Target sequence: MKKKLLRPNQIITLRDYPVYNEQILKIYFRVFQRNQGRILPPCPVIHKSIGIPKLKGKDSKTKRYNRLLTKYLEENPHAEYFLLDGGHKTAAATLSHKLIPVLLIERNQDFNEAKQLISNGELFGWYIIEKTVKAALKELAKHHFGTEEFLTVKDKVKKMIKNKDVPRYMISAFKRR

Starting binder sequence: LSDGEIDLNDPNRLTEAIVQASIEEHEAILAAAEDDGDEAAAQSTRDILEVLRFVKRKVRELGQ

In silico complex, binder last:
Amino acid sequence: MKKKLLRPNQIITLRDYPVYNEQILKIYFRVFQRNQGRILPPCPVIHKSIGIPKLKGKDSKTKRYNRLLTKYLEENPHAEYFLLDGGHKTAAATLSHKLIPVLLIERNQDFNEAKQLISNGELFGWYIIEKTVKAALKELAKHHFGTEEFLTVKDKVKKMIKNKDVPRYMISAFKRR
Amino acid sequence: LSDGEIDLNDPNRLTEAIVQASIEEHEAILAAAEDDGDEAAAQSTRDILEVLRFVKRKVRELGQ
């Protein structure tokens, strides 16, 4: 699997408001603030050229979701990668003004390699891990379905700051840049 | 510094001892949650400990 450093505005987050465990966010924030983010497992992403998380179905709600997704991608050409896991890590990196270490999922066999690395303790289990890229994209869409909001990691972190969903000292550190 | 290089001379860097102190704190929190039968708190603390133990291992490996 290829590794890359990405900007927060390049990564689309379709599942979970990225912070559900404030203490895990605090741990990752401390790591990134000390320029040690590369010790962390990189976040799995799928580039939009490999596939996009469309749903199959002819009902009006499914067609509407697929139209909103297509419109979002057309209006936001900088948003090129779909996030499979790493909501806390991506938020912490963004709050620290750091690039995000990612693993590029490009082929079905990349999931087999990931499962082996998880079993030997070199990766954490992913929020979305499947047998195929197609199945992973379908699972992303299923978890996002019924939501009309499409956000990059950058946009989601700005929303978290606006809503005060992160500790004040992280907001203060972010703004000092 | 080279881009992305960890500065081992930085006195504020995350160290094994700092991470170990947090592990010990969360082990006590886990024990209390288990004694109370609070499975939601216990599982959240296990998730935190998984992250901390991974970070400790990686920080230790860099110090070698």
């Amino acid at each position: 699997m290829k590794k890359k450093l990405l900007r927060p505005n390049q990564i689309i987050t379709l599942r979970d408001y990225p912070v559900y465990n404030e203490q895990i966010l605090k741990i990752y924030f401390r790591v990134f603030q000390r320029n040690q983010g590369r010790i962390l497992p990189p976040c799995p992403v799928i580039h939009k050229s490999i596939g996009i998380p469309k749903l199959k179905g002819k009902d009006s709600k499914t067609k509407r979701y697929n139209r909103l997704l297509t419109k979002y991608l057309e209006e936001n050409p900088h948003a090129e990668y779909f996030l499979l896991d790493g909501g806390h890590k991506t938020a912490a990196a963004t709050l620290s003004h750091k690039l995000i270490p990612v693993l590029l999922i490009e082929r079905n066999q990349d999931f087999n390699e990931a499962k082996q690395l998880i079993s030997n303790g070199e990766l954490f289990g992913w929020y979305i891990i499947e047998k195929t890229v197609k199945a992973a994209l379908k699972e992303l869409a299923k978890h996002h379905f019924g939501t009309e909001e499409f956000l990059t990691v950058k946009d989601k972190v700005k929303k978290m700051i606006k809503n005060k969903d992160v500790p004040r000292y992280m907001i203060s550190a972010f703004k000092r840049r | 510094l080279s881009d992305g290089e960890i500065d081992l001379n930085d006195p504020n860097r995350l160290t094994e001892a700092i991470v170990q102190a947090s592990i010990e704190e969360h082990e006590a929190i886990l024990a209390a949650a288990e004694d109370d039968g609070d499975e939601a708190a216990a599982q959240s603390t296990r998730d935190i400990l998984e992250v901390l133990r991974f970070v400790k291992r990686k920080v230790r490996e860099l110090g070698q």

The target is a ParB N-terminal domain-containing protein from the DPANN group, possibly just one domain of it, and the binder is a 64-residue minibinder. The site includes a helical stretch of the target bearing Q23, I24, I27, Y28, R30, V31 and R34, followed by Q36, R38 and I39. Nearby loops contribute N21, L40, P41, G121, E122 and F124. The binder meets this surface with its N-terminal loop and two helices.

All structures and binding changes here are computed for each variant, and none is measured. Every substitution is in the binder, and each candidate is compared with the baseline, the best design up to that point.

Q: I6, in the binder's loop, rests against the target's Q36, while I48, in the second helix, fits against the target's N21, Q23 and I24. What happens with I6Q and I48H together?

A: Predicted binding is much weaker. The candidate has no reliable placement on the target, so its contacts cannot be read. Both substitutions put a polar side chain in place of a hydrophobic one, which may spoil the fit, but their effects cannot be separated. The starting design remains the baseline.

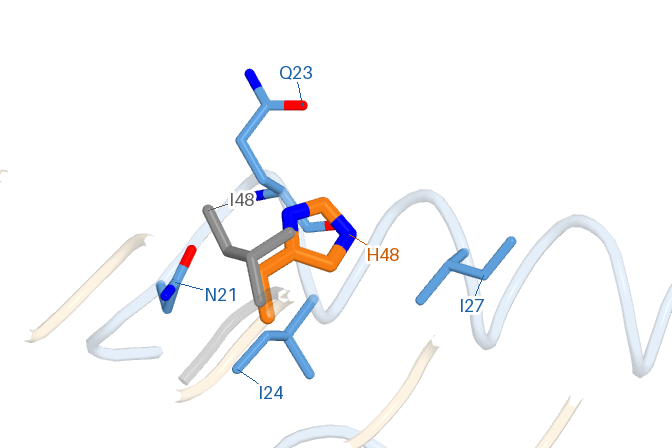
I48H beside the target's N21, Q23, I24 and I27, with the old side chain in gray, the new one in orange and target residues in blue. Each close-up shows one of several predicted models, with close polar atoms joined by dashes; only those that persist from model to model count as bonds in the text.

Q: The binder's D47, also in the second helix, only grazes the target's I24. What does D47F do?

A: Predicted binding is about the same, and the substitution is left behind. F47 does settle against I24, but this position may be too peripheral for the added contact to matter.

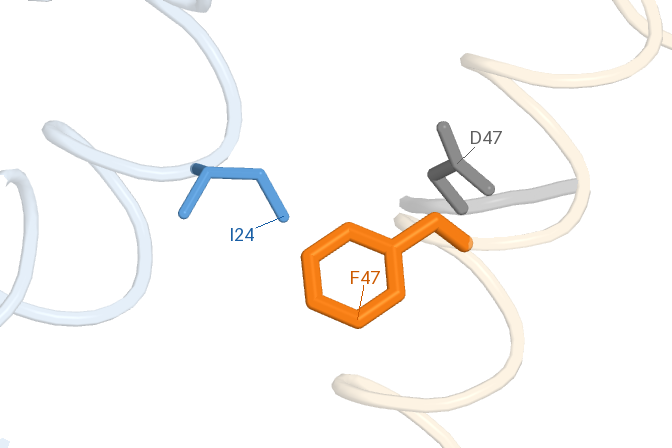
D47F near the target's I24.

Q: The binder's R57 forms a salt bridge with the target's E122 and a hydrogen bond to the backbone of G121. How does R57H fare?

A: It is expected to hurt badly and is rejected. The binder's position on the target becomes uncertain. Histidine is shorter than arginine and mostly uncharged at neutral pH, so it probably cannot replace those interactions.

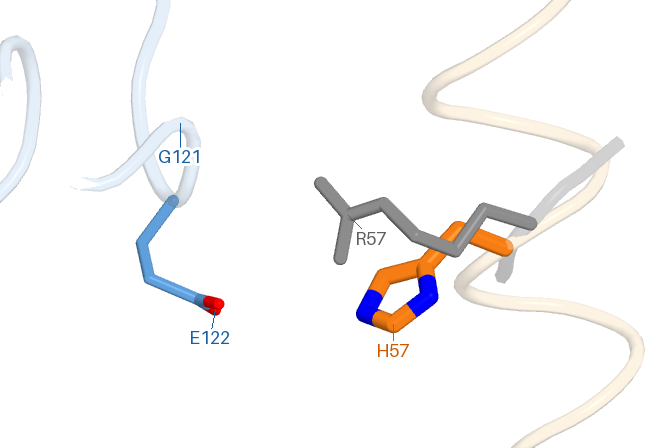
R57H with the target's G121 and E122.

Q: D3, near the binder's N-terminus, brushes the target's R38. What comes of D3E?

A: The prediction hardly moves, so D3 stays. E3 has no consistent contact with the target, suggesting that a longer acidic side chain offers little here.

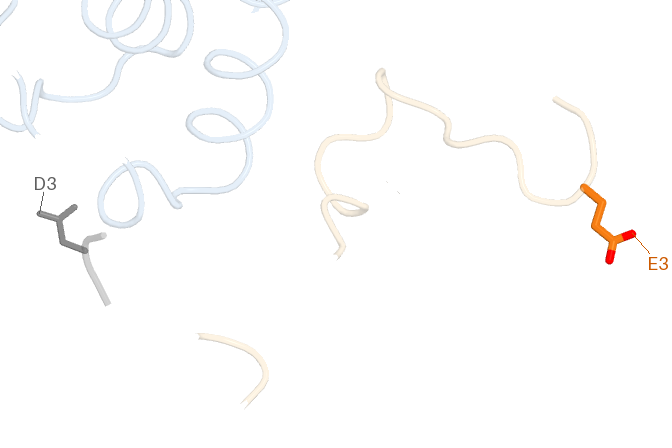
D3E, with the old binder laid onto the new pose and no target residue close enough to draw.

Q: The binder's I6 lies against the target's Q36. What if the only substitution is I6S?

A: Predicted binding is essentially unchanged, and the baseline stands. S6 makes no lasting target contact, so the contact with Q36 appears dispensable. This casts suspicion on I48H in the first candidate, although serine is not glutamine and I48H has not been tried alone.

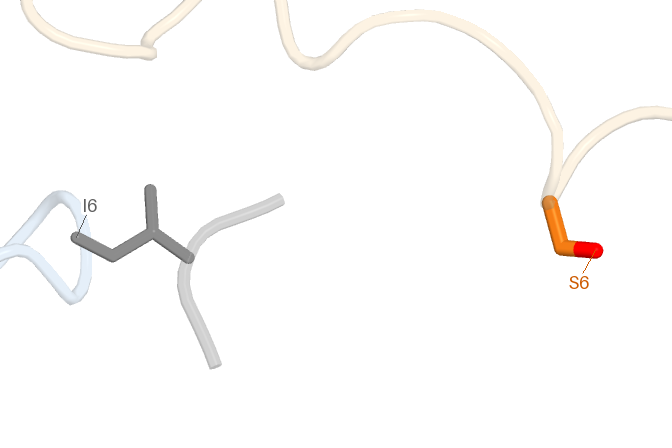
I6S, with the old binder laid onto the new pose and no target residue near enough to show.

Q: I18, in the binder's first helix, has no regular contact with the target. What is the effect of I18E?

A: Predicted binding is much stronger. E18 forms a salt bridge with the target's R34. The likely explanation is that an idle hydrophobic side chain has given way to a negative charge within reach of an arginine-rich patch. I18E joins the baseline.

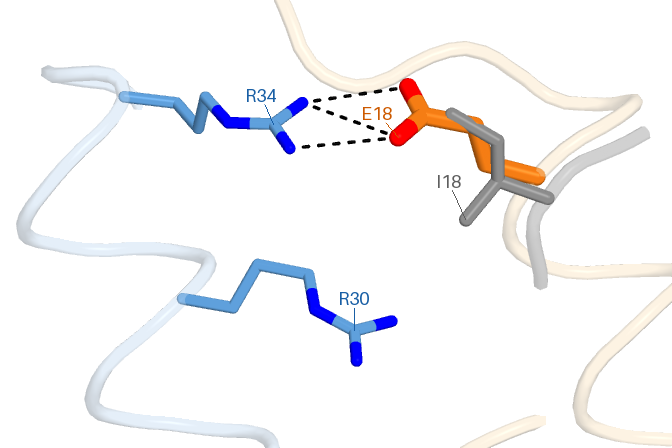
I18E with the target's R30 and R34.

Q: The binder's K58 lies along the target's I39 and pairs with its E122. Where does K58F lead?

A: It leads to far weaker predicted binding, and K58 is kept. No dependable arrangement of the complex emerges. Lysine offers both a hydrocarbon stem for I39 and a positive tip for E122, whereas a rigid, neutral ring cannot form the salt bridge, which is a plausible cause.

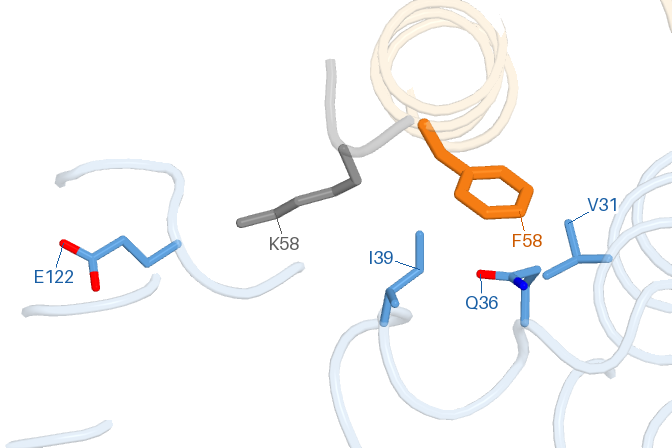
K58F among the target's V31, Q36, I39 and E122.

Q: The binder's L1 has no settled partner on the target, and its L52, in the second helix, presses on the target's I27. How do L1I and L52Y perform together?

A: The pair is expected to hurt and is dropped. I1 reaches the target's H97 and K98, and Y52 still meets I27. Elsewhere, the binder's V55 gains contact with the target's V31, while its I48 loses the target's N21. The larger tyrosine might shift the helix, but neither substitution can be blamed alone.

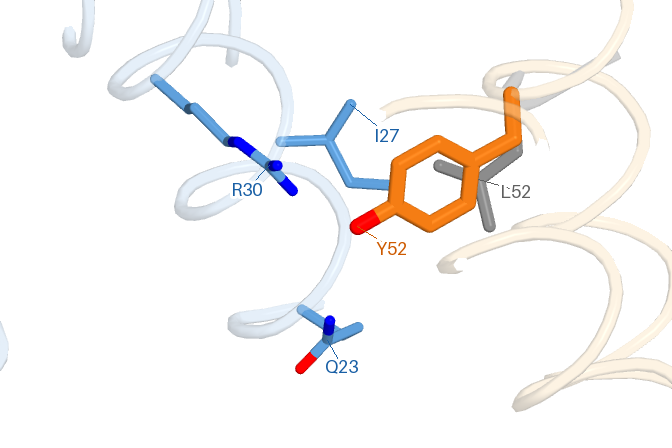
L52Y beside the target's Q23, I27 and R30.

Q: In the binder's second helix, E50 sits against the target's F124, and V55 lightly touches the target's I27, V31, I39 and L40. What about E50I with V55I?

A: Predicted binding is stronger, and both enter the baseline. I50 keeps the contact with F124 and I55 nestles against L40, although the binder's V51 loses its contact with the target's I24. Isoleucine may suit an aromatic neighbor better than glutamate does, and an extra carbon at position 55 may fill spare room. Either or both could account for the gain.

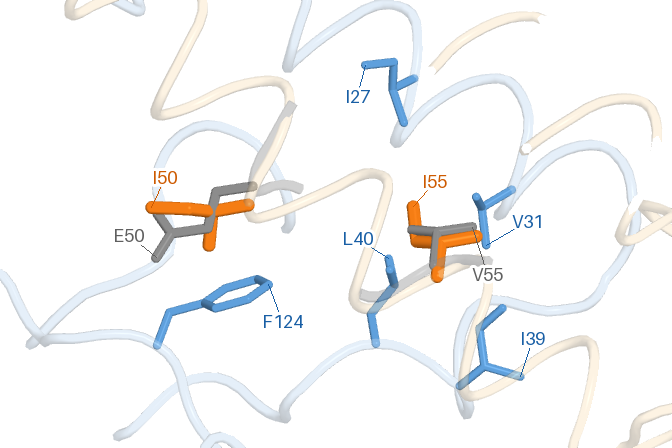
V55I and E50I with the target's I27, V31, I39, L40 and F124.

Q: S22, in the binder's first helix, makes no consistent target contact. How does S22E turn out?

A: This substitution is expected to help, and it is carried forward. E22 forms a salt bridge with the target's R30. The binder's E18 gives up a bridge it had been making to R30, and its D3 loses a hydrogen bond to the backbone of the target's L99. Giving R30 and R34 a glutamate each probably outweighs those losses.

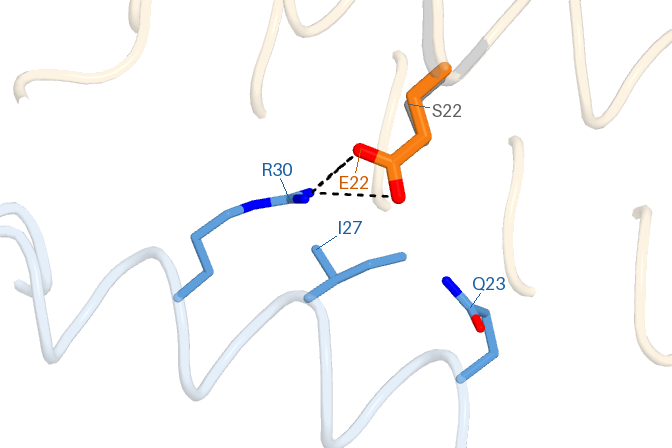
S22E near the target's Q23, I27 and R30.

Q: In the binder's loop, E5 skims the target's N35 and R38, and N12 makes a backbone hydrogen bond with the target's R34. What follows from E5D and N12E?

A: Predicted binding stays about level, so neither is adopted. D5 has no stable contact, and E12 only brushes R34. The binder also loses G4's backbone hydrogen bond with the target's R38 and I6's contact with the target's Q36. That so little changes suggests these loop contacts matter only modestly.

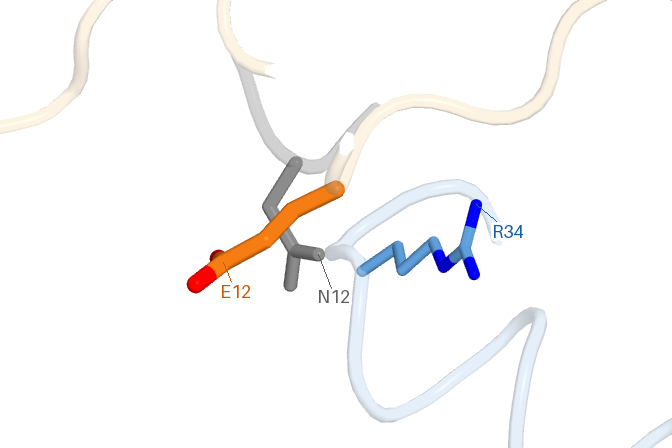
N12E beside the target's R34.

Q: The binder's loop residue R13 makes glancing contact with the target's R34 and Q36. What does R13Y bring?

A: Predicted binding is weaker, and R13 stays. Y13 lies more closely against Q36, so the contacts do not explain the decline.

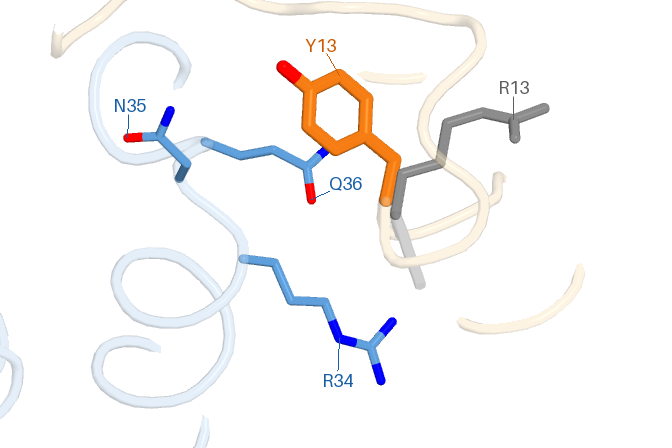
R13Y with the target's R34, N35 and Q36.

Q: The binder's I48 now contacts the target's Q23 and I24, and its I55 contacts the target's L40. What is the result of I48V with I55W?

A: The combination is expected to hurt greatly and is discarded. V48 touches Q23 and I27 but no longer I24. W55 meets I27, V31 and I39 in place of L40, and the binder's I6 gains contact with I39. Tryptophan may be too bulky for a space that accepts valine or isoleucine, or the shorter V48 may leave a gap. This candidate cannot distinguish the two.

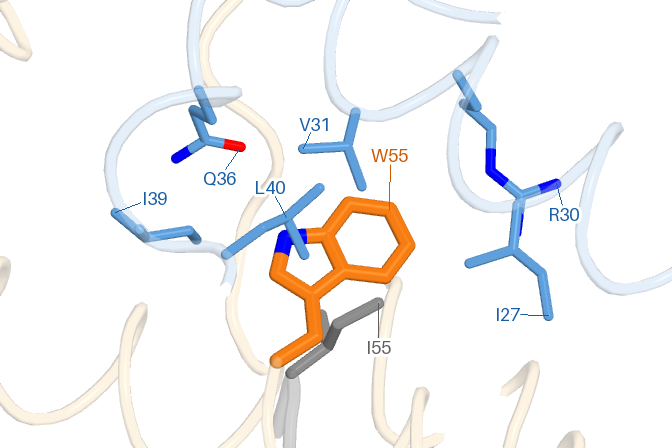
I55W among the target's I27, R30, V31, Q36, I39 and L40.

Q: The binder's D47 sits at the fringe of the target's Y20 and I24. How does D47A compare?

A: There is no real change in predicted binding, and the baseline holds. A47 just grazes I24. With aspartate, phenylalanine and alanine all faring similarly, this position seems to contribute little.

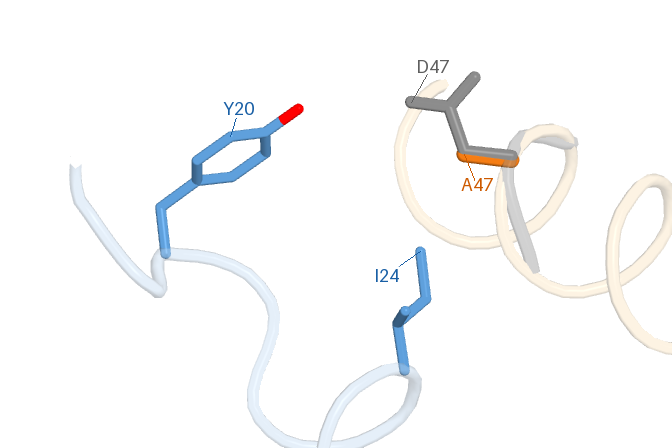
D47A near the target's Y20 and I24.

Q: The binder's E5 lightly contacts the target's N35 and R38. What does E5D do by itself?

A: It is expected to make little difference and is not kept. D5 forms a salt bridge with R38, but a bridge from a presumably mobile, exposed loop may be worth less than one from a helix.

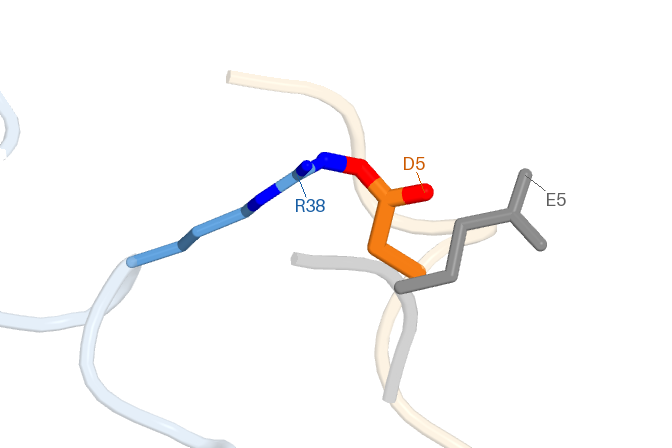
E5D with the target's R38.

The best design overall carries I18E, S22E, E50I and V55I. Its interface is modelled with confidence, and its predicted binding is much stronger than that of the starting design.

Final binder sequence: LSDGEIDLNDPNRLTEAEVQAEIEEHEAILAAAEDDGDEAAAQSTRDILIVLRFIKRKVRELGQ

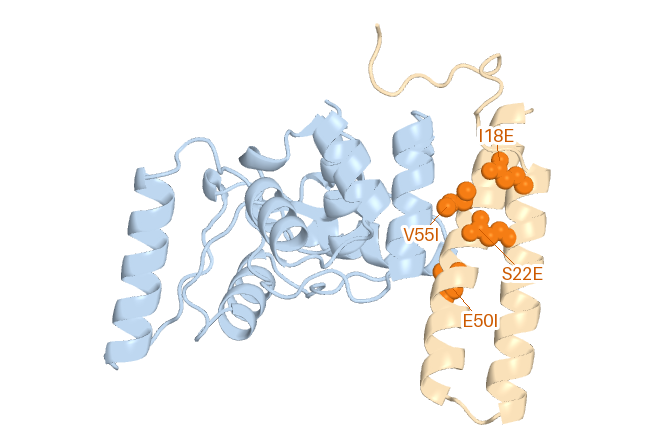
The whole final complex, with the target in pale blue, the binder in pale orange and side chains that differ from the start as orange spheres.

The predictions favor a binder with a hydrophobic center and matching charges on either side. On the first helix, glutamates at positions 18 and 22 pair with the target's R34 and R30. On the second, R57 and K58 supply long, positive side chains for the target's E122, while also engaging its G121 backbone and I39, respectively.

Between them, the favored design sets I48, V51 and L52 against the target's I24, Y28 and I27, and I50, F54 and I55 against its F124, P41 and L40. Medium-sized aliphatic side chains appear to suit most of these positions.

The predictions argue against histidine at binder position 57, phenylalanine at 58 and tyrosine at 13. They also suggest caution over replacing I48 or putting large aromatics at 52 and 55, though those substitutions are seen only in pairs. Positions 3, 5, 6, 12 and 47 look comparatively tolerant, and the contacts added at 5 and 47 bring no predicted benefit.